# Varying a helical minibinder against a bacterial RNA-binding protein

The target is a bacterial RNA-binding protein, or possibly one domain of it.

Target sequence: MTSENYLSQTRELAGVPVNVTSYKIGDRFYCHVSSVDPGATIARVEAASSAAAETLALGKAAARLSGKRG

Starting design: LRRRLVRAGRRLRRVLRRSKSPRLRRKGRIVRRELNRVIRAMRRGAPEAEIKRRLRNFLHAASQSEAAAEALGDREAERYAGTLISYNKKMLA

A model of the two together, with the target as the first chain:
């Protein structure tokens, strides 16, 4: 089994620099959002499409970074 | 960086092999396989494209291990997987 369509880019999310990593294995799409430093995973999802995986991962990461624990 | 990646992979494999969870032990076997593939490609002096392909497969194995560890509440395995993921991404940069 081999990963395909690998993409990784740095974005800013809620004022925090993050890495958004996307790839496909078989019929499943994966997206990770992690902090740039120290690289800790903030959110990861698996979905039926690349767009769905990215949207869900970004949403989860944004919620976690916005601090629901105010 | 190569040495840190290999060390991180071996540490994650060790933690996964010790787990009471069959799911995590299986992830450990996959991590071992992908680590060996990366090491072999590097030792042979394989083209950069091939090494990066192996690193992407290794990244996925580490990510699946992190997800499984998180789901099972195994914070140690989750932390070791996170470290490997970080080094793997630096190698891919």
């Amino acid at each position: 089994m081999t990963s395909e369509n690998y993409l990784s880019q740095t974005r800013e999310l809620a004022g925090v620099p993050v890495n958004v990593t996307s790839y496909k294995i078989g019929d499943r799409f994966y997206c990770h959002v992690s902090s740039v430093d120290p690289g800790a995973t903030i959110a990861r999802v698996e979905a039926a499409s690349s767009a769905a995986a990215e949207t869900l991962a970004l949403g989860k990461a944004a919620a976690r970074l916005s601090g629901k624990r105010g | 960086l190569r040495r840190r990646l290999v060390r991180a992979g071996r540490r994650l494999r060790r933690v996964l092999r010790r787990s009471k969870s069959p799911r995590l032990r299986r992830k450990g076997r996959i991590v071992r396989r992908e680590l060996n593939r990366v090491i072999r490609a590097m030792r042979r002096g394989a083209p950069e494209a091939e090494i990066k392909r192996r690193l992407r497969n290794f990244l996925h194995a580490a990510s699946q291990s992190e997800a499984a560890a998180e789901a099972l509440g195994d914070r140690e395995a989750e932390r070791y997987a996170g470290t490997l993921i970080s080094y793997n991404k630096k190698m891919l940069a």

The starting design is a helical minibinder of 93 residues, rich in arginine. It has no reliable placement on the target, so there is not yet an interface to inspect. All structures and effects described here come from calculation, and none from experiment. Each variant is built on the best design so far, called the current lead, and is compared with it. Mutations always refer to the binder.

## 1. R56E/S63R/Q64E

R56E/S63R/Q64E is predicted to diminish binding. These helix 3 mutations reverse one charge and put charged side chains at two neutral positions. Neither the variant nor the starting design settles convincingly on the target, so no particular contact explains the decline.

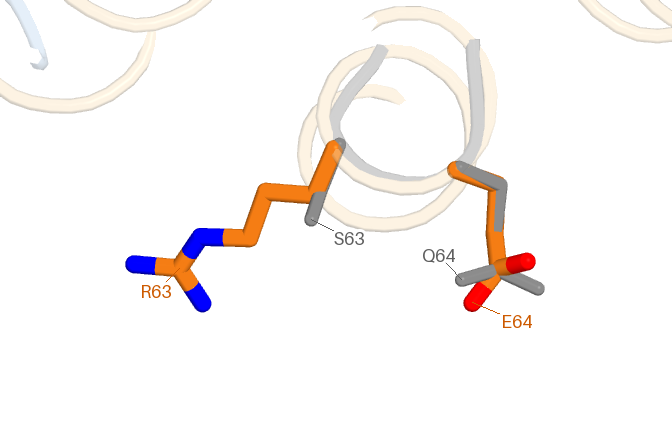
S63R and Q64E with the old binder laid onto the new pose, old side chains in gray and new in orange; target residues, blue in these close-ups, are too distant to appear here. Throughout, dashed lines are the polar contacts of just the one model drawn; some don't hold up in repeat predictions, and the text doesn't count them.

## 2. R53Q/R56D/Q64N

Predicted binding diminishes with R53Q/R56D/Q64N. Helix 3 gives up two arginines, one for a neutral amide and one for an acid, while its glutamine is shortened. The binder's placement remains uncertain, and making this helix less positive brings no benefit in this combination.

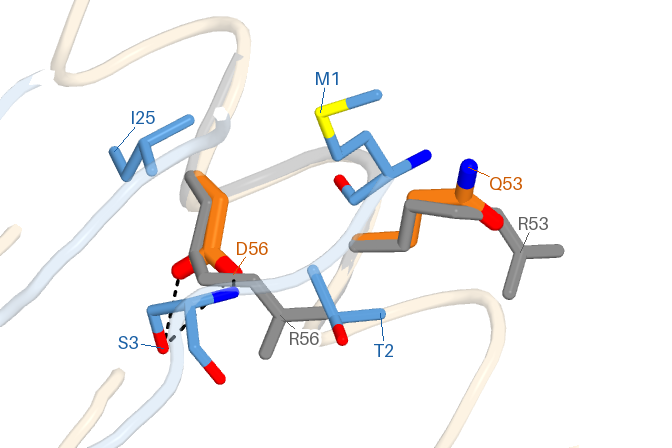
R56D and R53Q near target Met1, Thr2, Ser3 and Ile25, with the old binder laid onto the new pose.

## 3. Q64G

On its own, Q64G is predicted to diminish binding. Glycine removes the side chain and makes the backbone more flexible, which could weaken helix 3. That is an inference from general chemistry, since there is no dependable interface before or after.

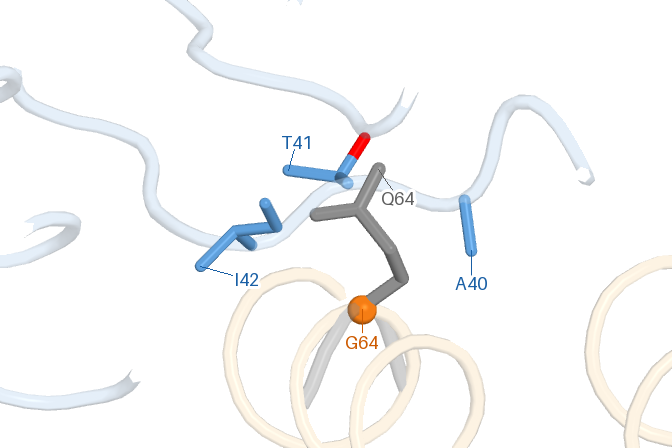
Q64G near target Ala40, Thr41 and Ile42, with the old binder laid onto the new pose.

## 4. R56K/E66T/L92I

The combination R56K/E66T/L92I is expected to diminish binding. It keeps the positive charge at binder position 56, but introduces threonine into helix 3 and isoleucine into helix 4. Both branch close to the backbone and generally suit helices less well than the residues they replace. The binding mode is still unresolved, leaving the cause open.

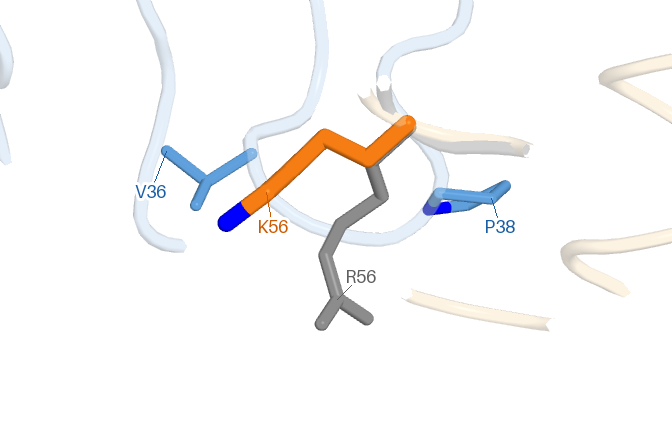
R56K near target Val36 and Pro38, with the old binder laid onto the new pose.

## 5. N57D/H60Q/Q64F

With N57D/H60Q/Q64F, modelled binding diminishes. Helix 3 gains an acid, loses its histidine ring and acquires a phenyl ring about a turn farther along. An exposed aromatic group can help when it finds a surface to cover, but no trustworthy arrangement with the target emerges here.

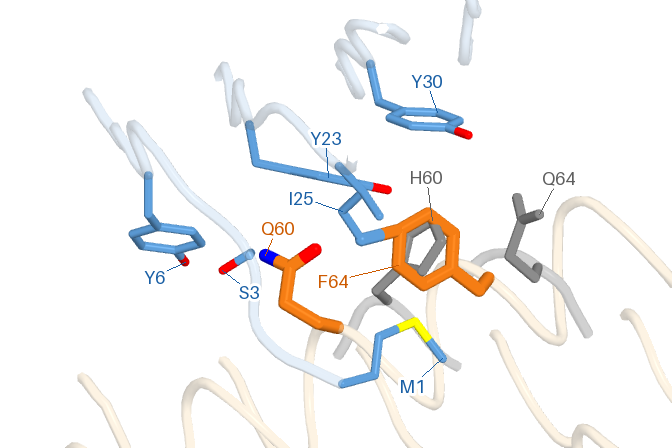
H60Q and Q64F with target Met1, Ser3, Tyr6, Tyr23, Ile25 and Tyr30.

## 6. R56E/S63Y/K89L

R56E/S63Y/K89L is predicted to leave binding about the same. This variant does adopt a defined position. In binder helix 3, Glu56 rests against target Ile25, while Tyr63 lies against target Tyr30, Arg44, Val45 and Glu46 and hydrogen-bonds to the backbone of Glu46. In helix 4, binder Leu89 meets target Tyr23.

Plausible contacts do not by themselves make a better design, and the starting design remains the current lead.

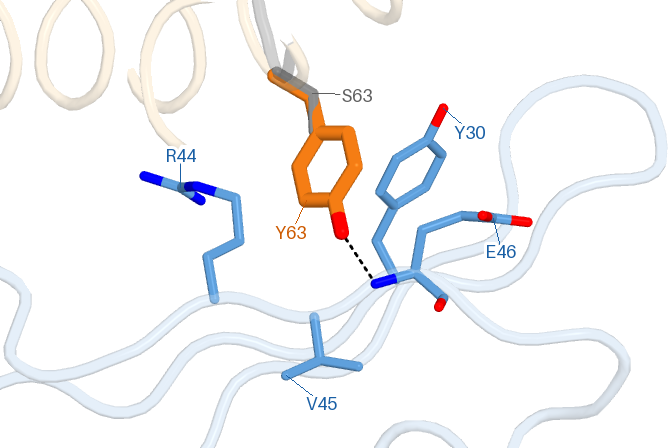
S63Y with target Tyr30, Arg44, Val45 and Glu46, with the old binder laid onto the new pose.

## 7. Q64N

Tested alone, Q64N is predicted to diminish binding. Asparagine keeps the amide of glutamine on a shorter side chain and, like glycine, is less favorable in a helix. Both single mutations at this helix 3 position could therefore reflect a structural cost, although no reliable contacts are available to support that reading.

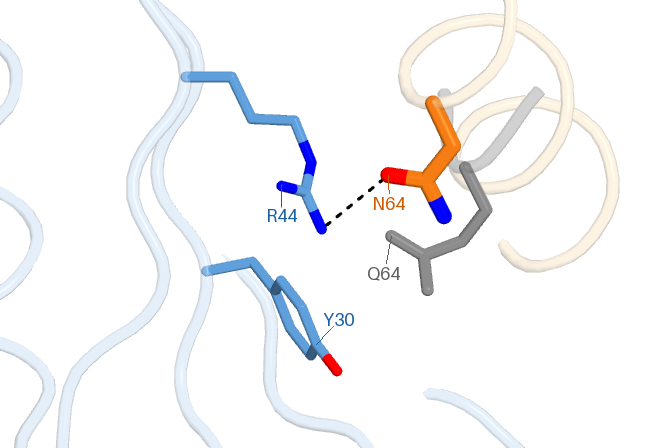
Q64N with target Tyr30 and Arg44.

## 8. S63I/A67K/E70N

Computed binding diminishes for S63I/A67K/E70N. Along one face of helix 3, two small residues grow larger and the local charge becomes more positive. The variant finds no well-defined site, so bulk and charge cannot be separated as causes.

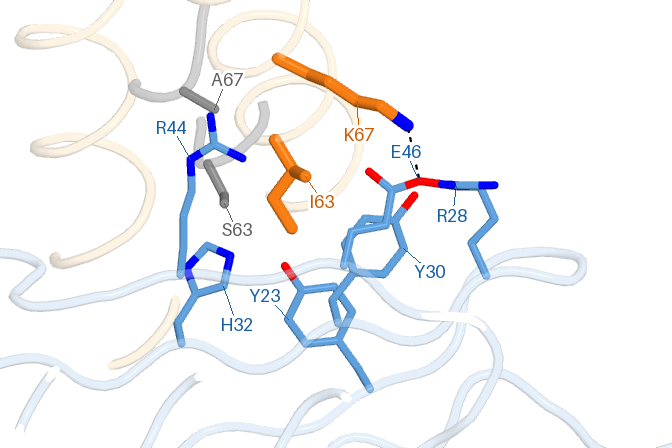
S63I and A67K with target Tyr23, Arg28, Tyr30, His32, Arg44 and Glu46.

## 9. S86F

S86F is predicted to boost binding. Replacing a small hydroxyl-bearing side chain in helix 4 with a phenyl ring gives the binder a defined pose, in which its Phe86 lies against target loop residues Pro38 and Gly39. Proline offers a nonpolar ring and glycine leaves the backbone accessible, so this patch plausibly suits a flat aromatic group.

Binder helix 3 now also faces the target's strands. The variant becomes the current lead, and S86F is carried forward.

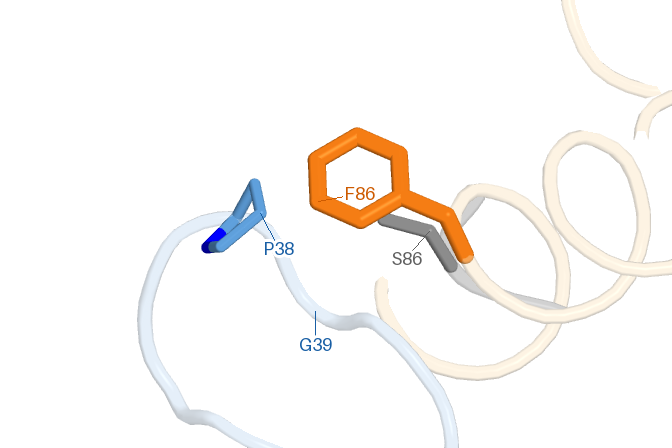
S86F with target Pro38 and Gly39.

## 10. S63D

S63D is predicted to diminish binding sharply. In the current lead, binder Ser63 on helix 3 hydrogen-bonds to His32 on a target strand. With aspartate, the whole placement becomes uncertain. A carboxylate can accept hydrogen bonds, but it is larger than a hydroxyl and costlier to remove from water, which may make it a poor substitute here.

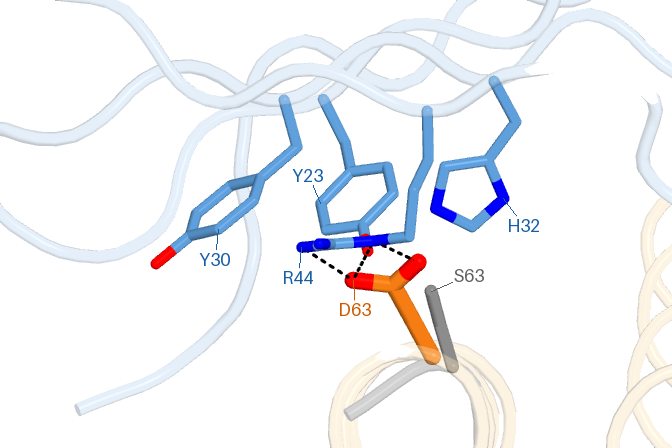
S63D with target Tyr23, Tyr30, His32 and Arg44.

## 11. L92M

The mutation L92M diminishes predicted binding. Binder Leu92, at the end of helix 4, sits against target Tyr6, whereas the methionine variant has no dependable pose. Both side chains are hydrophobic and either could cover an aromatic ring, so the contacts do not explain the loss.

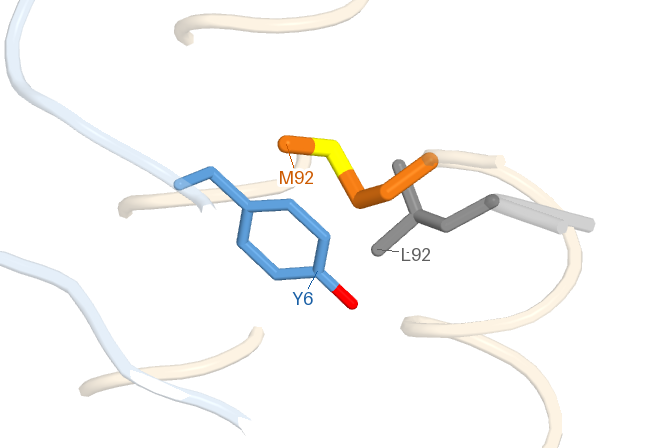
L92M with target Tyr6.

## 12. R53H/R56E/L59I

For R53H/R56E/L59I, the calculations indicate greatly diminished binding. In helix 3 of the current lead, Arg53 grazes target Thr2, Arg56 lies against target Tyr6, and Leu59 lightly touches target Tyr6 and Thr21. The variant no longer docks reliably. Putting an acid beside the tyrosine ring may contribute, as may reshaping the leucine, but neither change is tested separately.

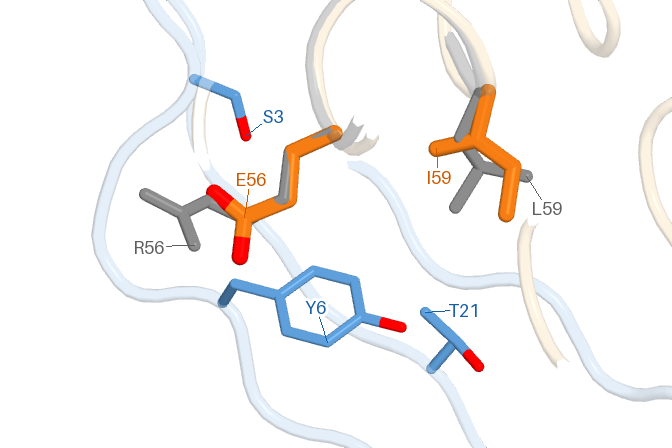
R56E and L59I with target Ser3, Tyr6 and Thr21, with the variant laid onto the earlier design's pose.

## 13. I85L

I85L is expected to diminish binding substantially. Binder Ile85 in helix 4 makes only a glancing contact with target Thr41, yet moving its side-chain branch leaves the binder without a clear position. So light a contact does not account for so large an effect. The current lead's pose may simply be easy to disturb.

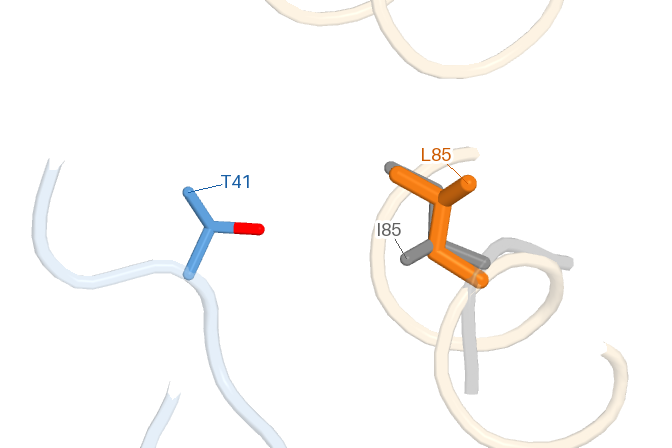
I85L with target Thr41, with the variant laid onto the earlier design's pose.

## 14. H60L/S63Y/E70W

Together, H60L/S63Y/E70W are predicted to diminish binding greatly. All three replace polar partners on helix 3. Binder His60 hydrogen-bonds to target Tyr23 and nestles among Tyr23, Ile25 and Tyr30. Binder Ser63 bonds to target His32, and binder Glu70 forms a salt bridge with target Arg44.

The variant loses its defined pose. Extra hydrophobic surface apparently cannot replace this set of specific interactions, though the share of each mutation is unknown.

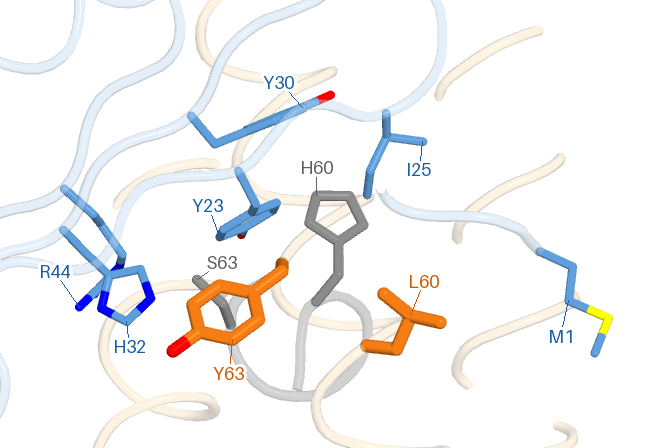
H60L and S63Y with target Met1, Tyr23, Ile25, Tyr30, His32 and Arg44.

## 15. S63M

Modelled binding diminishes steeply with S63M. Methionine removes the binder hydroxyl that bonds to target His32, and no stable placement is found. With both an acid and a hydrophobic chain faring badly, this pose seems to need a small, neutral hydrogen-bonding residue. Tyrosine was accommodated in variant 6, but in another background and with different target partners.

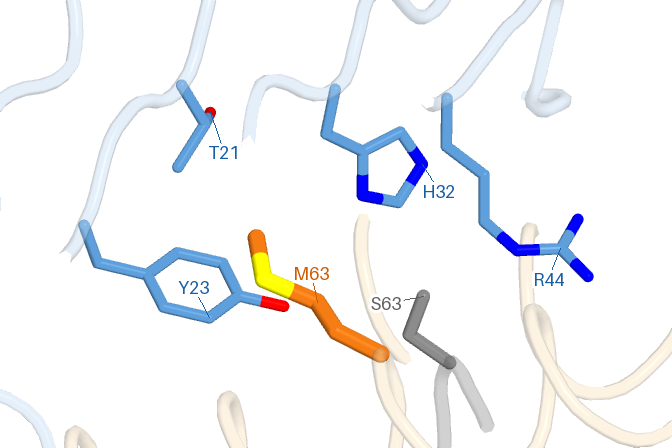
S63M with target Thr21, Tyr23, His32 and Arg44.

## 16. R56M/E66H/A67I

R56M/E66H/A67I is predicted to diminish binding by a wide margin. In helix 3 of the current lead, Glu66 hydrogen-bonds to target Thr41 and lies along target Arg44, forming a salt bridge with it. Binder Ala67 also touches that arginine, while binder Arg56 contacts target Tyr6.

The variant's position is unresolved. Removing an acid and adding bulk beside target Arg44 is a plausible cause, but the combination gives no separate verdict on any of its mutations.

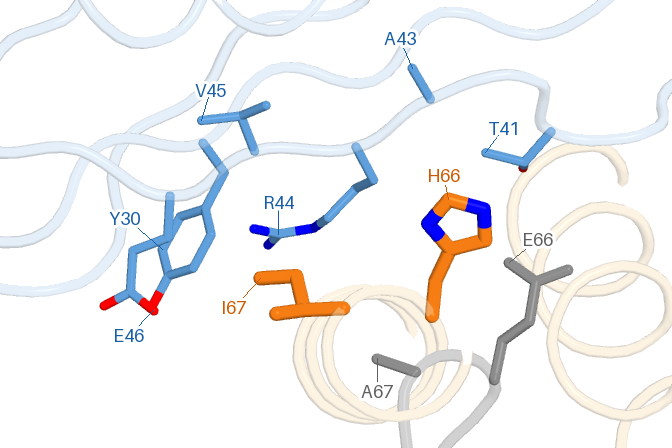
E66H and A67I with target Tyr30, Thr41, Ala43, Arg44, Val45 and Glu46.

## 17. L92E

With L92E, predicted binding diminishes drastically. The helix 4 leucine that covers target Tyr6 becomes a charged residue, and the pose is no longer reliable. The loss is larger than with methionine, suggesting that nonpolar character matters beside this ring.

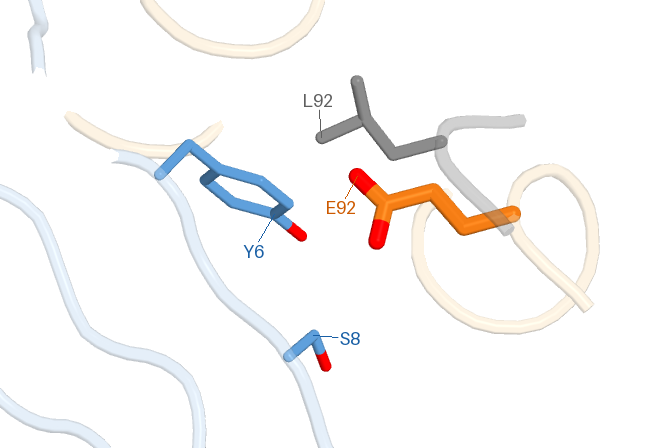
L92E with target Tyr6 and Ser8, with the variant laid onto the earlier design's pose.

## 18. R56M/N57L/I85L

R56M/N57L/I85L is predicted to boost binding greatly. On helix 3, binder Arg56 lay against target Tyr6, whereas Met56 contacts target Glu4 and Tyr23. Binder Asn57 hydrogen-bonded to the backbone of target Ser3, and Leu57 instead sits against target Ile25. On helix 4, binder Leu85 keeps the light touch on target Thr41 and also brushes His32.

Unchanged residues adjust too. Binder Leu59 now presses against target Tyr6 and Tyr23. Binder Lys89 gains contact with target Thr21 and loses a hydrogen bond to Ser34, while binder Phe86 leaves target Pro38.

A likely explanation is that helix 3 now covers the target's tyrosines and isoleucine with a more continuous nonpolar surface. No single mutation can take the credit, however: I85L was unfavorable alone, and R56M appeared in an unfavorable combination. All three are carried forward in the current lead.

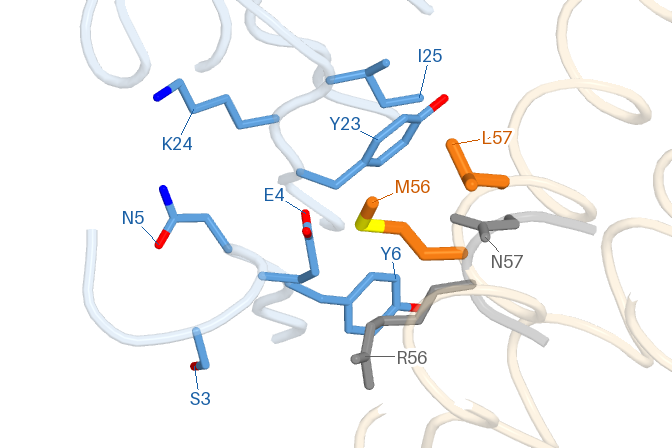
R56M and N57L with target Ser3, Glu4, Asn5, Tyr6, Tyr23, Lys24 and Ile25.

## 19. R13E/L92M/A93M

Computed binding gets a boost from R13E/L92M/A93M. Binder Met92 lies against target Tyr6, as Leu92 did. Binder position 13 in helix 1 and position 93 at the chain's end make no lasting target contact before or after, so the contacts do not explain the gain.

L92M was unfavorable alone in variant 11. It may be tolerated now because the interface has changed, or the accompanying mutations may compensate. All three are kept.

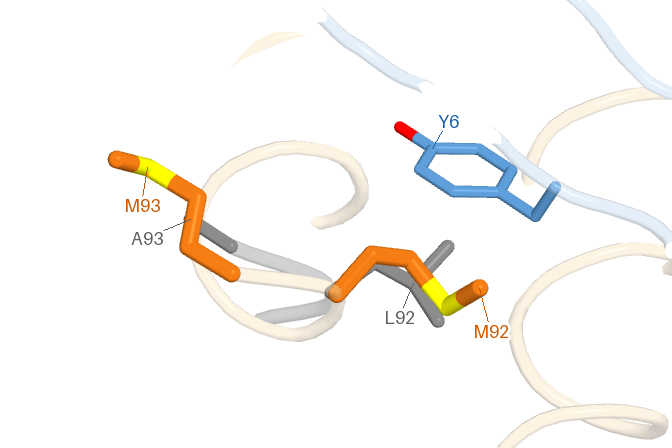
L92M and A93M with target Tyr6.

## The resulting design

Variant 19 is the best design overall, carrying R13E/R56M/N57L/I85L/S86F/L92M/A93M. It is predicted to bind far better than the starting design, and its interface is modelled with confidence.

Final sequence: LRRRLVRAGRRLERVLRRSKSPRLRRKGRIVRRELNRVIRAMRRGAPEAEIKRRLMLFLHAASQSEAAAEALGDREAERYAGTLLFYNKKMMM

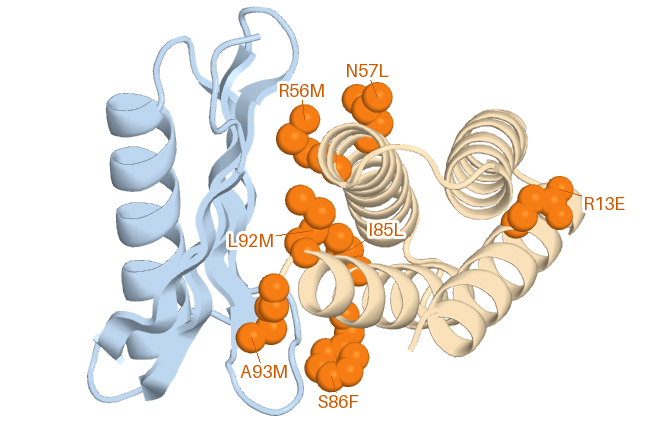
The whole final complex, with the target in pale blue, the binder in pale orange and side chains that differ from the start as orange spheres.

## What this target wants from a binder

The predictions favor a helix laid across the target's strands, with nonpolar side chains over Tyr6, Tyr23 and Ile25. Binder Met56 and Leu59 cover both tyrosines, with Met56 also reaching target Asn5, and binder Leu57 covers the isoleucine. From helix 4, binder Met92 adds to the contact with target Tyr6.

Beside this patch, the models favor specific polar partners. Binder His60 supplies both a ring to fit among target Tyr23, Ile25 and Tyr30 and a hydrogen bond to Tyr23. Target His32 bonds to the small binder Ser63 and to binder Lys89, whose long side chain also rests on target Thr21. Target Arg44 is met by the acids Glu66 and Glu70 of the binder, with the small Ala67 between them, and Glu66 also bonds to target Thr41.

In this pose, the predictions argue against an acid or a large side chain at binder position 63 and against an acid at 92. Replacing His60 or the glutamates facing target Arg44 also looks risky, though that evidence comes only from combinations. Context matters throughout: binder Phe86 brings the first predicted gain but is not among the main final contacts, and I85L and L92M, each unfavorable alone, both belong to the best design.